Student: Which surface of the target does this antibody Fv cover?

Tutor: A mostly helical, arginine-rich face of a 3-hydroxyacyl-CoA dehydrogenase NAD-binding domain-containing protein from Actinomycetes. The structures and binding effects are all model predictions, so experiments might show something different.

Student: The target sequence is: MTEKECAVTVERVGVVGAGQMGAGIAEVCARAHVDVLVCEQTRELTTAGRARILRSLDRGVSSGKITERERDHAARRLRFTSDL

The starting binder is: VH: DVQLQESGPSLVKPSQTLSLTCSVTGDVLLVYKLSWIRKFPGNRLEYMGYVYYDGDTFYNPSLKSRISITRDTSKNQYYLDLNSVTTEDTATYYCANEGFDYWGQGTLVTVSA VL: DIVLTQSPATLSVTPGNSVSLSCRASQSVDDVLHWYQQKSHESPRLLIKYADERMSGIPSRFRGRGRGTRFRLSINSVETEDFGMYFCQQRKSKLLTFGGGTKLEIK

How do we refer to positions?

Tutor: Numbering is sequential along each chain, and residues without a chain label are the target's. Each variant is built on, and compared with, the best design so far, called the template.

Student: Light-chain Asp31 forms a salt bridge with Arg69, and light-chain Tyr50 lies against Glu68, Arg69 and Asp72. What would you expect from D31L with Y50H?

Tutor: Expect weaker binding, likely, so the template stays. The histidine keeps much of the contact and hydrogen-bonds to Asp72, but the leucine finds no partner. The lost salt bridge may contribute.

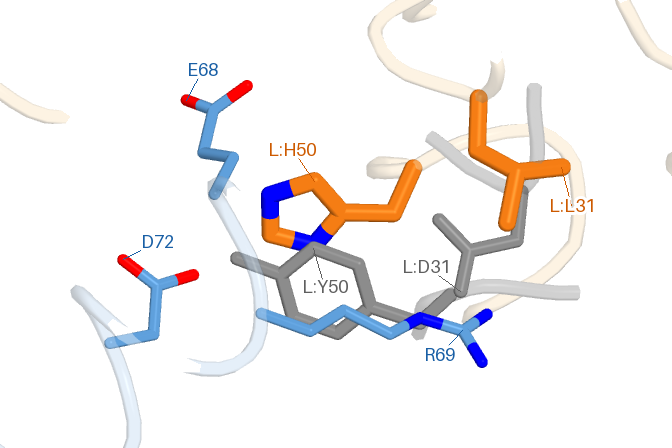
Light-chain Y50H and D31L, with old side chains gray, new ones orange, and target Glu68, Arg69 and Asp72 blue. Dashes in these pictures mark polar contacts in a single prediction; the text counts only contacts that most of the models share.

Student: Heavy-chain Leu30 grazes Arg50, and heavy-chain Asp54 pairs with Arg55. Would L30E with D54Q mature affinity?

Tutor: Yes, predicted affinity rises, and this becomes the template. The glutamate pairs with Arg50, while the glutamine rests against Ala51 and Arg55 and hydrogen-bonds to the Ala51 backbone. Either could explain the gain.

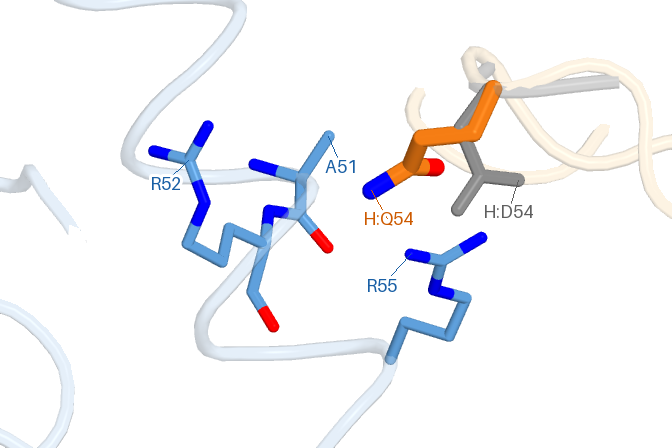
Heavy-chain D54Q near Ala51, Arg52 and Arg55, with the old binder laid onto the new pose.

Student: Heavy-chain Val31 skims Arg50, and light-chain Tyr50 still covers Glu68, Arg69 and Asp72. Does V31L with Y50N reduce affinity?

Tutor: No, computed affinity seems steady, and the template stays. The leucine remains peripheral, and the smaller asparagine keeps the Glu68 contact and a backbone hydrogen bond to Arg69. A regained salt bridge from light-chain Asp52 to Arg69 may offset the lost packing.

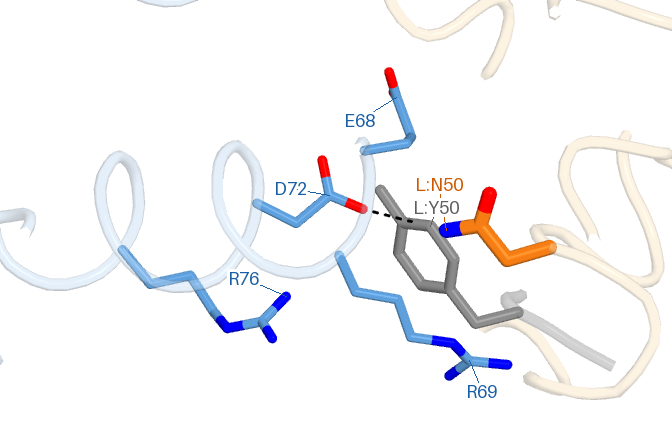
Light-chain Y50N beside Glu68, Arg69 and Asp72.

Student: Heavy-chain Tyr53 covers Thr47, Ala48 and Ala51, and heavy-chain Glu98 pairs with Arg71 near Glu68. Does binding survive Y53F and E98D intact, together with light-chain D31Q and Y50R at the Arg69 contacts?

Tutor: No, it is predicted to weaken sharply, and the edits are dropped. No reliable bound arrangement emerges, so contacts cannot explain it. Removing an acid and adding an arginine near Arg69 plausibly causes repulsion.

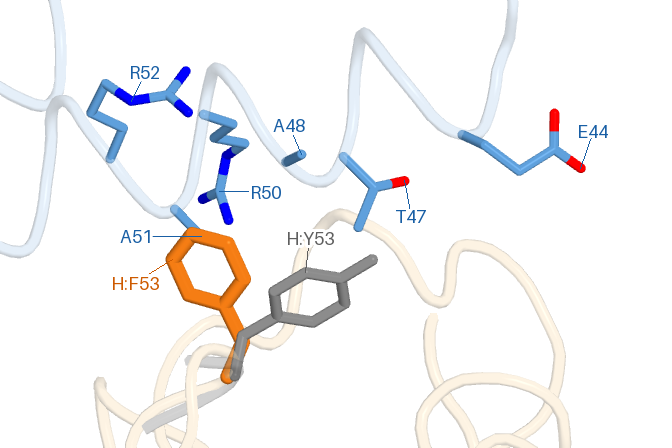
Heavy-chain Y53F near Thr47, Ala48 and Ala51, laid onto the template's pose.

Student: Heavy-chain Val28 has no lasting contact. If you tried V28I with heavy-chain E98L, replacing Arg71's partner, what would you anticipate?

Tutor: A steep predicted decline, so the template stays. Again the binder cannot be placed with confidence. Losing the charge pair seems the likelier cause, though neither edit is isolated.

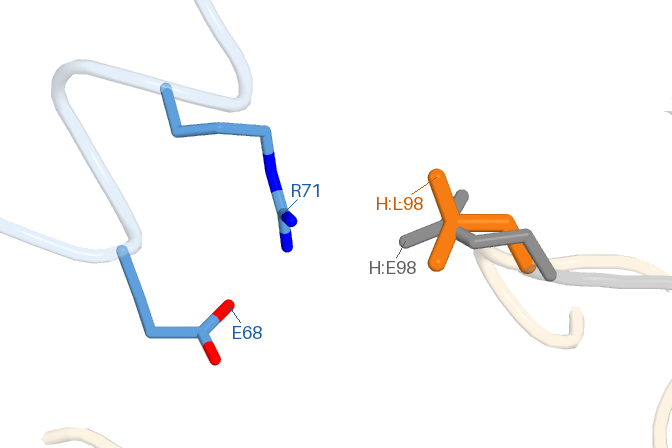
Heavy-chain E98L beside Glu68 and Arg71.

Student: Heavy-chain Gln54 touches Ala51 and Arg55, and light-chain Val32 touches Glu68. Is the variant with Q54Y and V32H a weaker or stronger partner?

Tutor: Weaker, the prediction suggests, and it is set aside. The histidine keeps Glu68, and the tyrosine hydrogen-bonds to the Ala48 backbone. However, heavy-chain Tyr32 and Lys33 lose contacts with Asp58, so added bulk may displace neighbours.

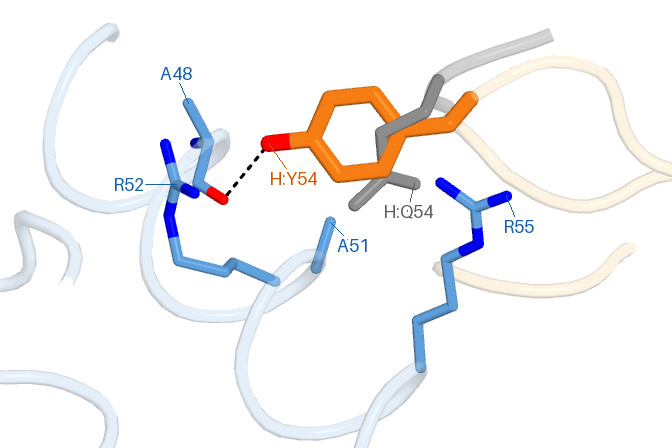
Heavy-chain Q54Y among Ala48, Ala51, Arg52 and Arg55.

Student: Do light-chain D31W and Y50H, replacing the acid and ring that meet Arg69, reduce affinity?

Tutor: Yes, predicted affinity falls greatly, and the template stays. There is no dependable pose to inspect, but a bulky, uncharged tryptophan may suit Arg69 poorly.

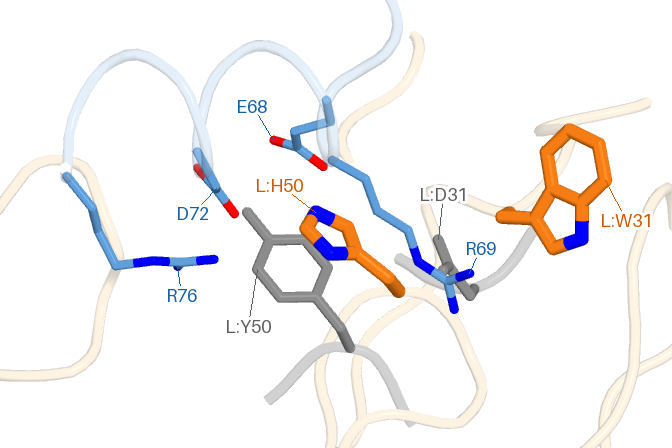
Light-chain Y50H and D31W near Glu68, Arg69 and Asp72.

Student: Heavy-chain Lys33 pairs with Asp58. What would you expect from K33Y with light-chain Y50F, which takes the hydroxyl off the ring over Glu68?

Tutor: Expect roughly unchanged binding, and the same template. The phenylalanine preserves the ring's contacts, while the new tyrosine makes no steady ones. Either the lysine's salt bridge is dispensable, or gains such as light-chain Asp52 pairing with Arg69 compensate.

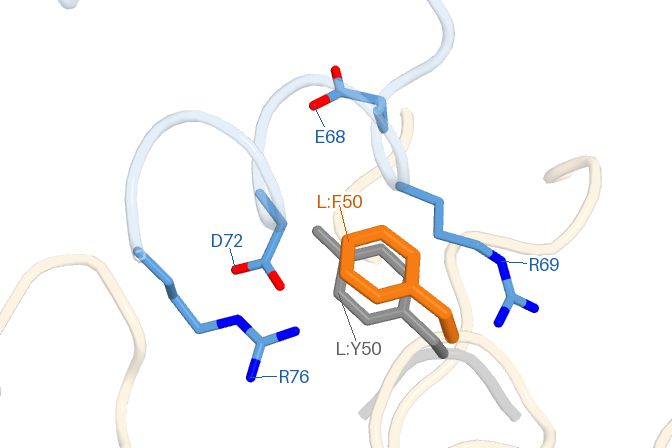
Light-chain Y50F beside Glu68, Arg69, Asp72 and Arg76.

Student: Would heavy-chain V28Y alone, replacing a valine with no steady contact, mature affinity?

Tutor: Yes, as modelled, and it is carried forward. The tyrosine has no steady contact either, so any explanation is indirect. Heavy-chain Glu98 gains a salt bridge with Arg50, perhaps through a shift in the loops.

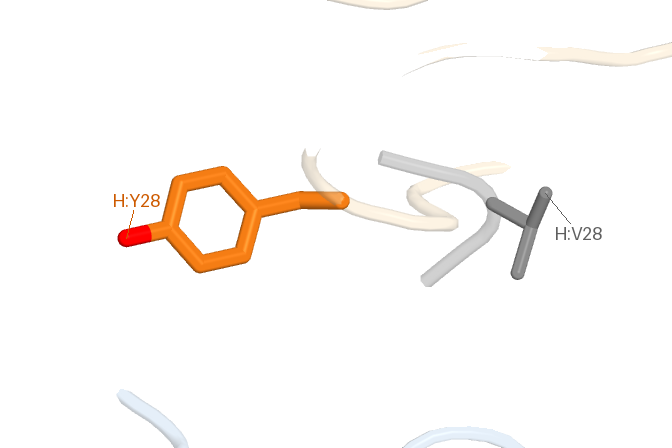
Heavy-chain V28Y, with the old binder laid onto the new pose and no target residue close enough to draw.

Student: Heavy-chain Glu30 now only brushes Arg50, and light-chain Asp52 pairs with Arg69. Does binding survive E30L with D52E?

Tutor: Yes, predicted binding is about the same, and the template stays. The leucine also brushes Arg50, and the new glutamate loses the salt bridge. Other acids near Arg69 may make that pair redundant.

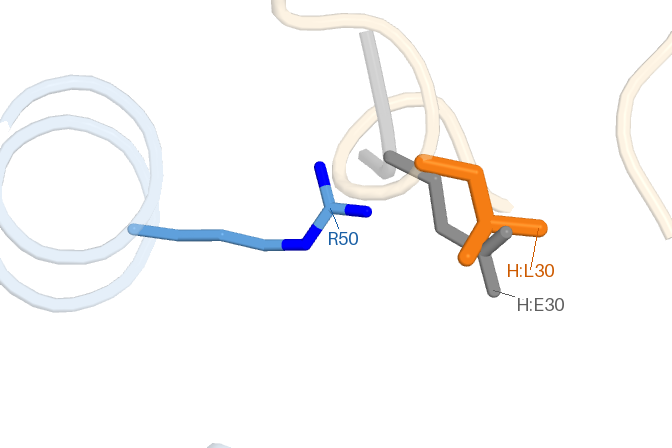
Heavy-chain E30L beside Arg50.

Student: Light-chain Tyr50 currently adds a hydrogen bond to the Glu68 backbone. What would you anticipate from Y50F with that same heavy-chain E30L?

Tutor: A predicted improvement, giving a new template. The phenylalanine loses that bond but keeps the packing, and the leucine hardly reaches Arg50. The contacts don't explain the gain, and both edits also appear in neutral variants, so context may matter.

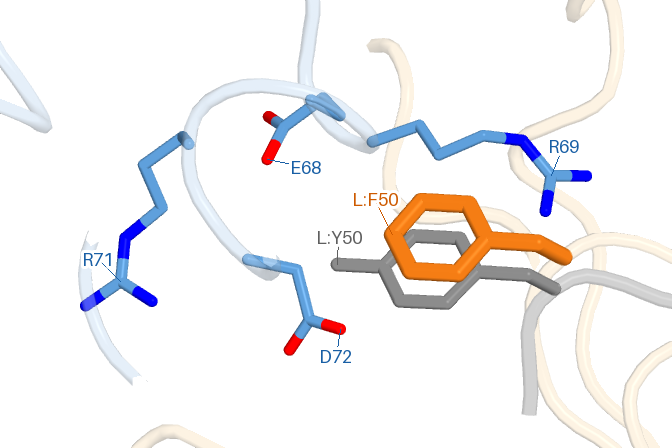
Light-chain Y50F near Glu68, Arg69, Arg71 and Asp72.

Student: Heavy-chain Leu29 touches Thr46, Thr47 and Arg50, while heavy-chain Gly99 has no steady partner. Light-chain Asp31 pairs with Arg69, and light-chain Phe50 covers Glu68, Arg69 and Asp72. Is the variant with L29P, G99D, D31E and F50Y weaker or stronger?

Tutor: Stronger, by prediction, and all four enter the template. The proline nestles against Thr46, Thr47, Arg50 and Phe80, and the aspartate grazes Arg71. The glutamate adds packing to the Arg69 salt bridge, and the tyrosine hydrogen-bonds to Glu68. Heavy-chain Leu30 gains backbone hydrogen bonds to Thr47 and Arg50, suggesting that proline sets a useful loop shape, though no single edit can take the credit.

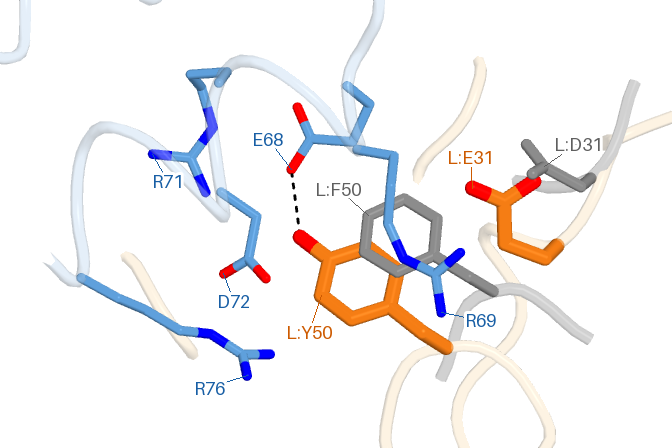
Light-chain F50Y and D31E beside Glu68, Arg69 and Asp72.

Student: Heavy-chain Tyr32 covers Ala51, Leu54 and Asp58, and light-chain Lys49 sits near Arg76. What would you expect from Y32A and K49R, plus heavy-chain P29A and light-chain Y50D at the contacts just described?

Tutor: Expect much weaker binding, with nothing carried forward. The alanines give up Phe80 and Asp58, the arginine still faces Arg76, and the aspartate lands near Asp72. Lost packing and like-charge repulsion probably combine.

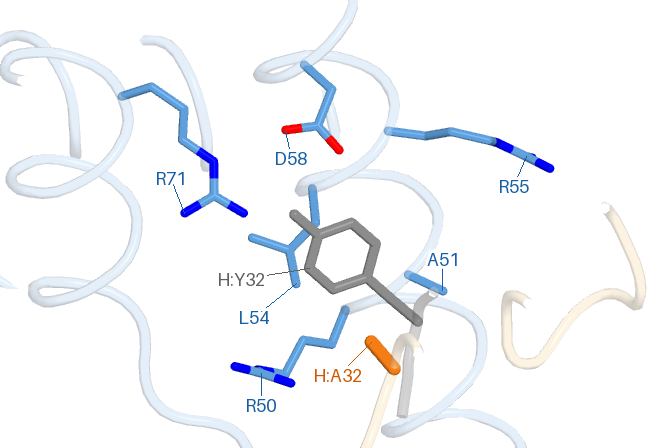
Heavy-chain Y32A near Arg50, Ala51, Leu54 and Asp58.

Student: Heavy-chain Tyr52 lies along Arg55 and hydrogen-bonds to Asp58. Would Y52W mature affinity alongside heavy-chain P29L by Phe80, heavy-chain Q54Y by Ala51 and light-chain E31D by Arg69?

Tutor: No, predicted affinity erodes badly, and the template stays. The leucine meets only Arg43, the tryptophan loses Asp58, the tyrosine bonds to the Ala48 backbone, and the aspartate keeps just its salt bridge. The larger heavy-chain residues may fit this helix poorly.

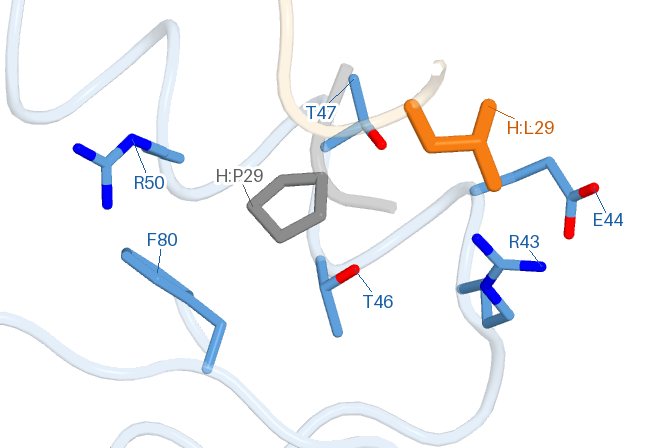
Heavy-chain P29L near Arg43, Thr46, Thr47 and Phe80.

Student: Heavy-chain Tyr28 now touches Arg43 and Glu44, heavy-chain Asp56 pairs with Arg55 and Arg59, and light-chain Glu53 with Arg69 and Arg76. Do Y28R, D56L and E53K, with light-chain Y50R over Glu68, reduce affinity?

Tutor: Yes, computed affinity drops steeply, and the edits are discarded. No trustworthy pose remains. Removing two acids and adding three positive side chains probably clashes with so many arginines.

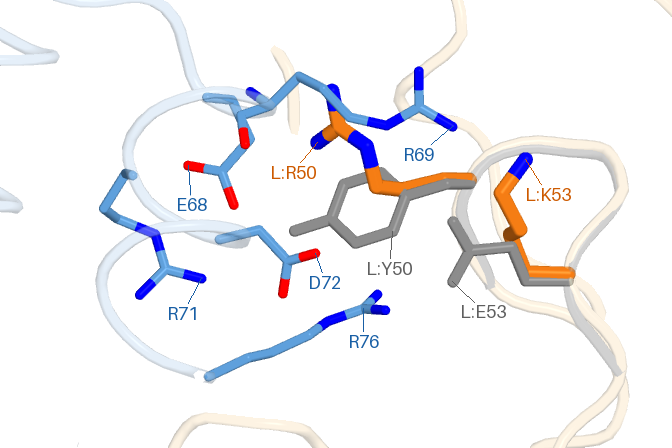
Light-chain Y50R and E53K near Arg69, Asp72 and Arg76, laid onto the template's pose.

Student: Does binding survive heavy-chain Y28V, P29L and Q54D with light-chain E31D, restoring starting residues at the Glu44, Phe80, Ala51 and Arg69 contacts?

Tutor: No, modelled binding weakens greatly, so the template stands. Both aspartates form salt bridges but pack less, the valine only skims Arg43, and the leucine misses Phe80. Close fit seems to matter beyond charge pairing.

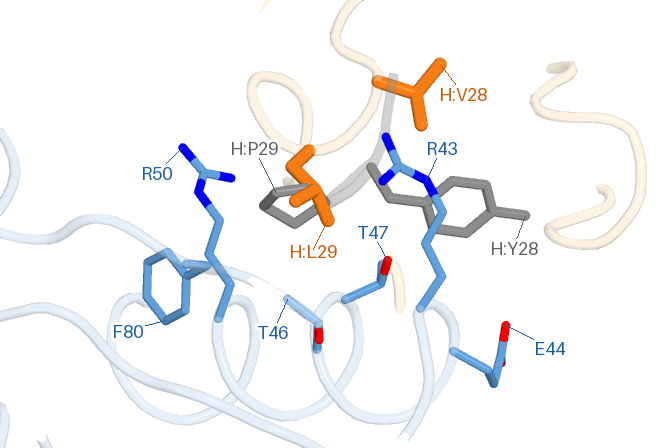
Heavy-chain P29L and Y28V near Arg43, Glu44, Thr47 and Phe80.

Student: Which design is best overall?

Tutor: The one carrying heavy-chain V28Y, L29P, D54Q and G99D with light-chain D31E, predicted to bind far better than the start: VH: DVQLQESGPSLVKPSQTLSLTCSVTGDYPLVYKLSWIRKFPGNRLEYMGYVYYQGDTFYNPSLKSRISITRDTSKNQYYLDLNSVTTEDTATYYCANEDFDYWGQGTLVTVSA VL: DIVLTQSPATLSVTPGNSVSLSCRASQSVDEVLHWYQQKSHESPRLLIKYADERMSGIPSRFRGRGRGTRFRLSINSVETEDFGMYFCQQRKSKLLTFGGGTKLEIK

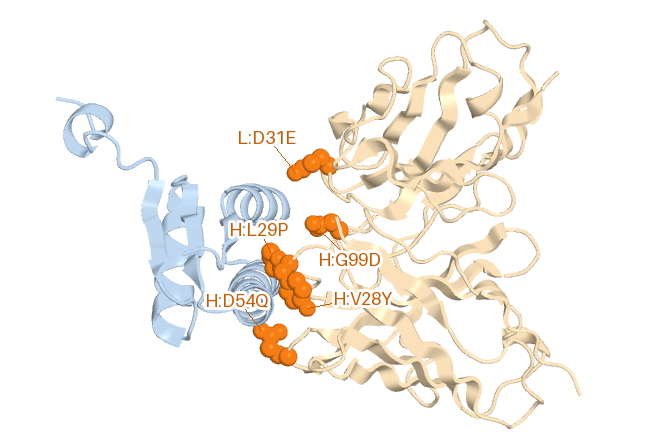
The final complex, with the target pale blue, the binder pale orange and side chains differing from the start as orange spheres.

Student: What does this target want from a binder?

Tutor: The predictions favor acids facing its arginines: heavy-chain Asp56 and Glu98, and light-chain Glu31 and Glu53. They also favor close packing from heavy-chain Pro29 and heavy-chain tyrosines 28, 32, 52 and 53, with heavy-chain Gln54 bonding to the Ala51 backbone. Light-chain position 50 suits tyrosine or phenylalanine and appears to tolerate asparagine.

They disfavor a charge at that position, removing the acid at light-chain 31, replacing heavy-chain Pro29 or Glu98, and enlarging heavy-chain 52 or 54. Only heavy-chain V28Y is tested alone, so the other preferences are inferred from contacts and grouped edits.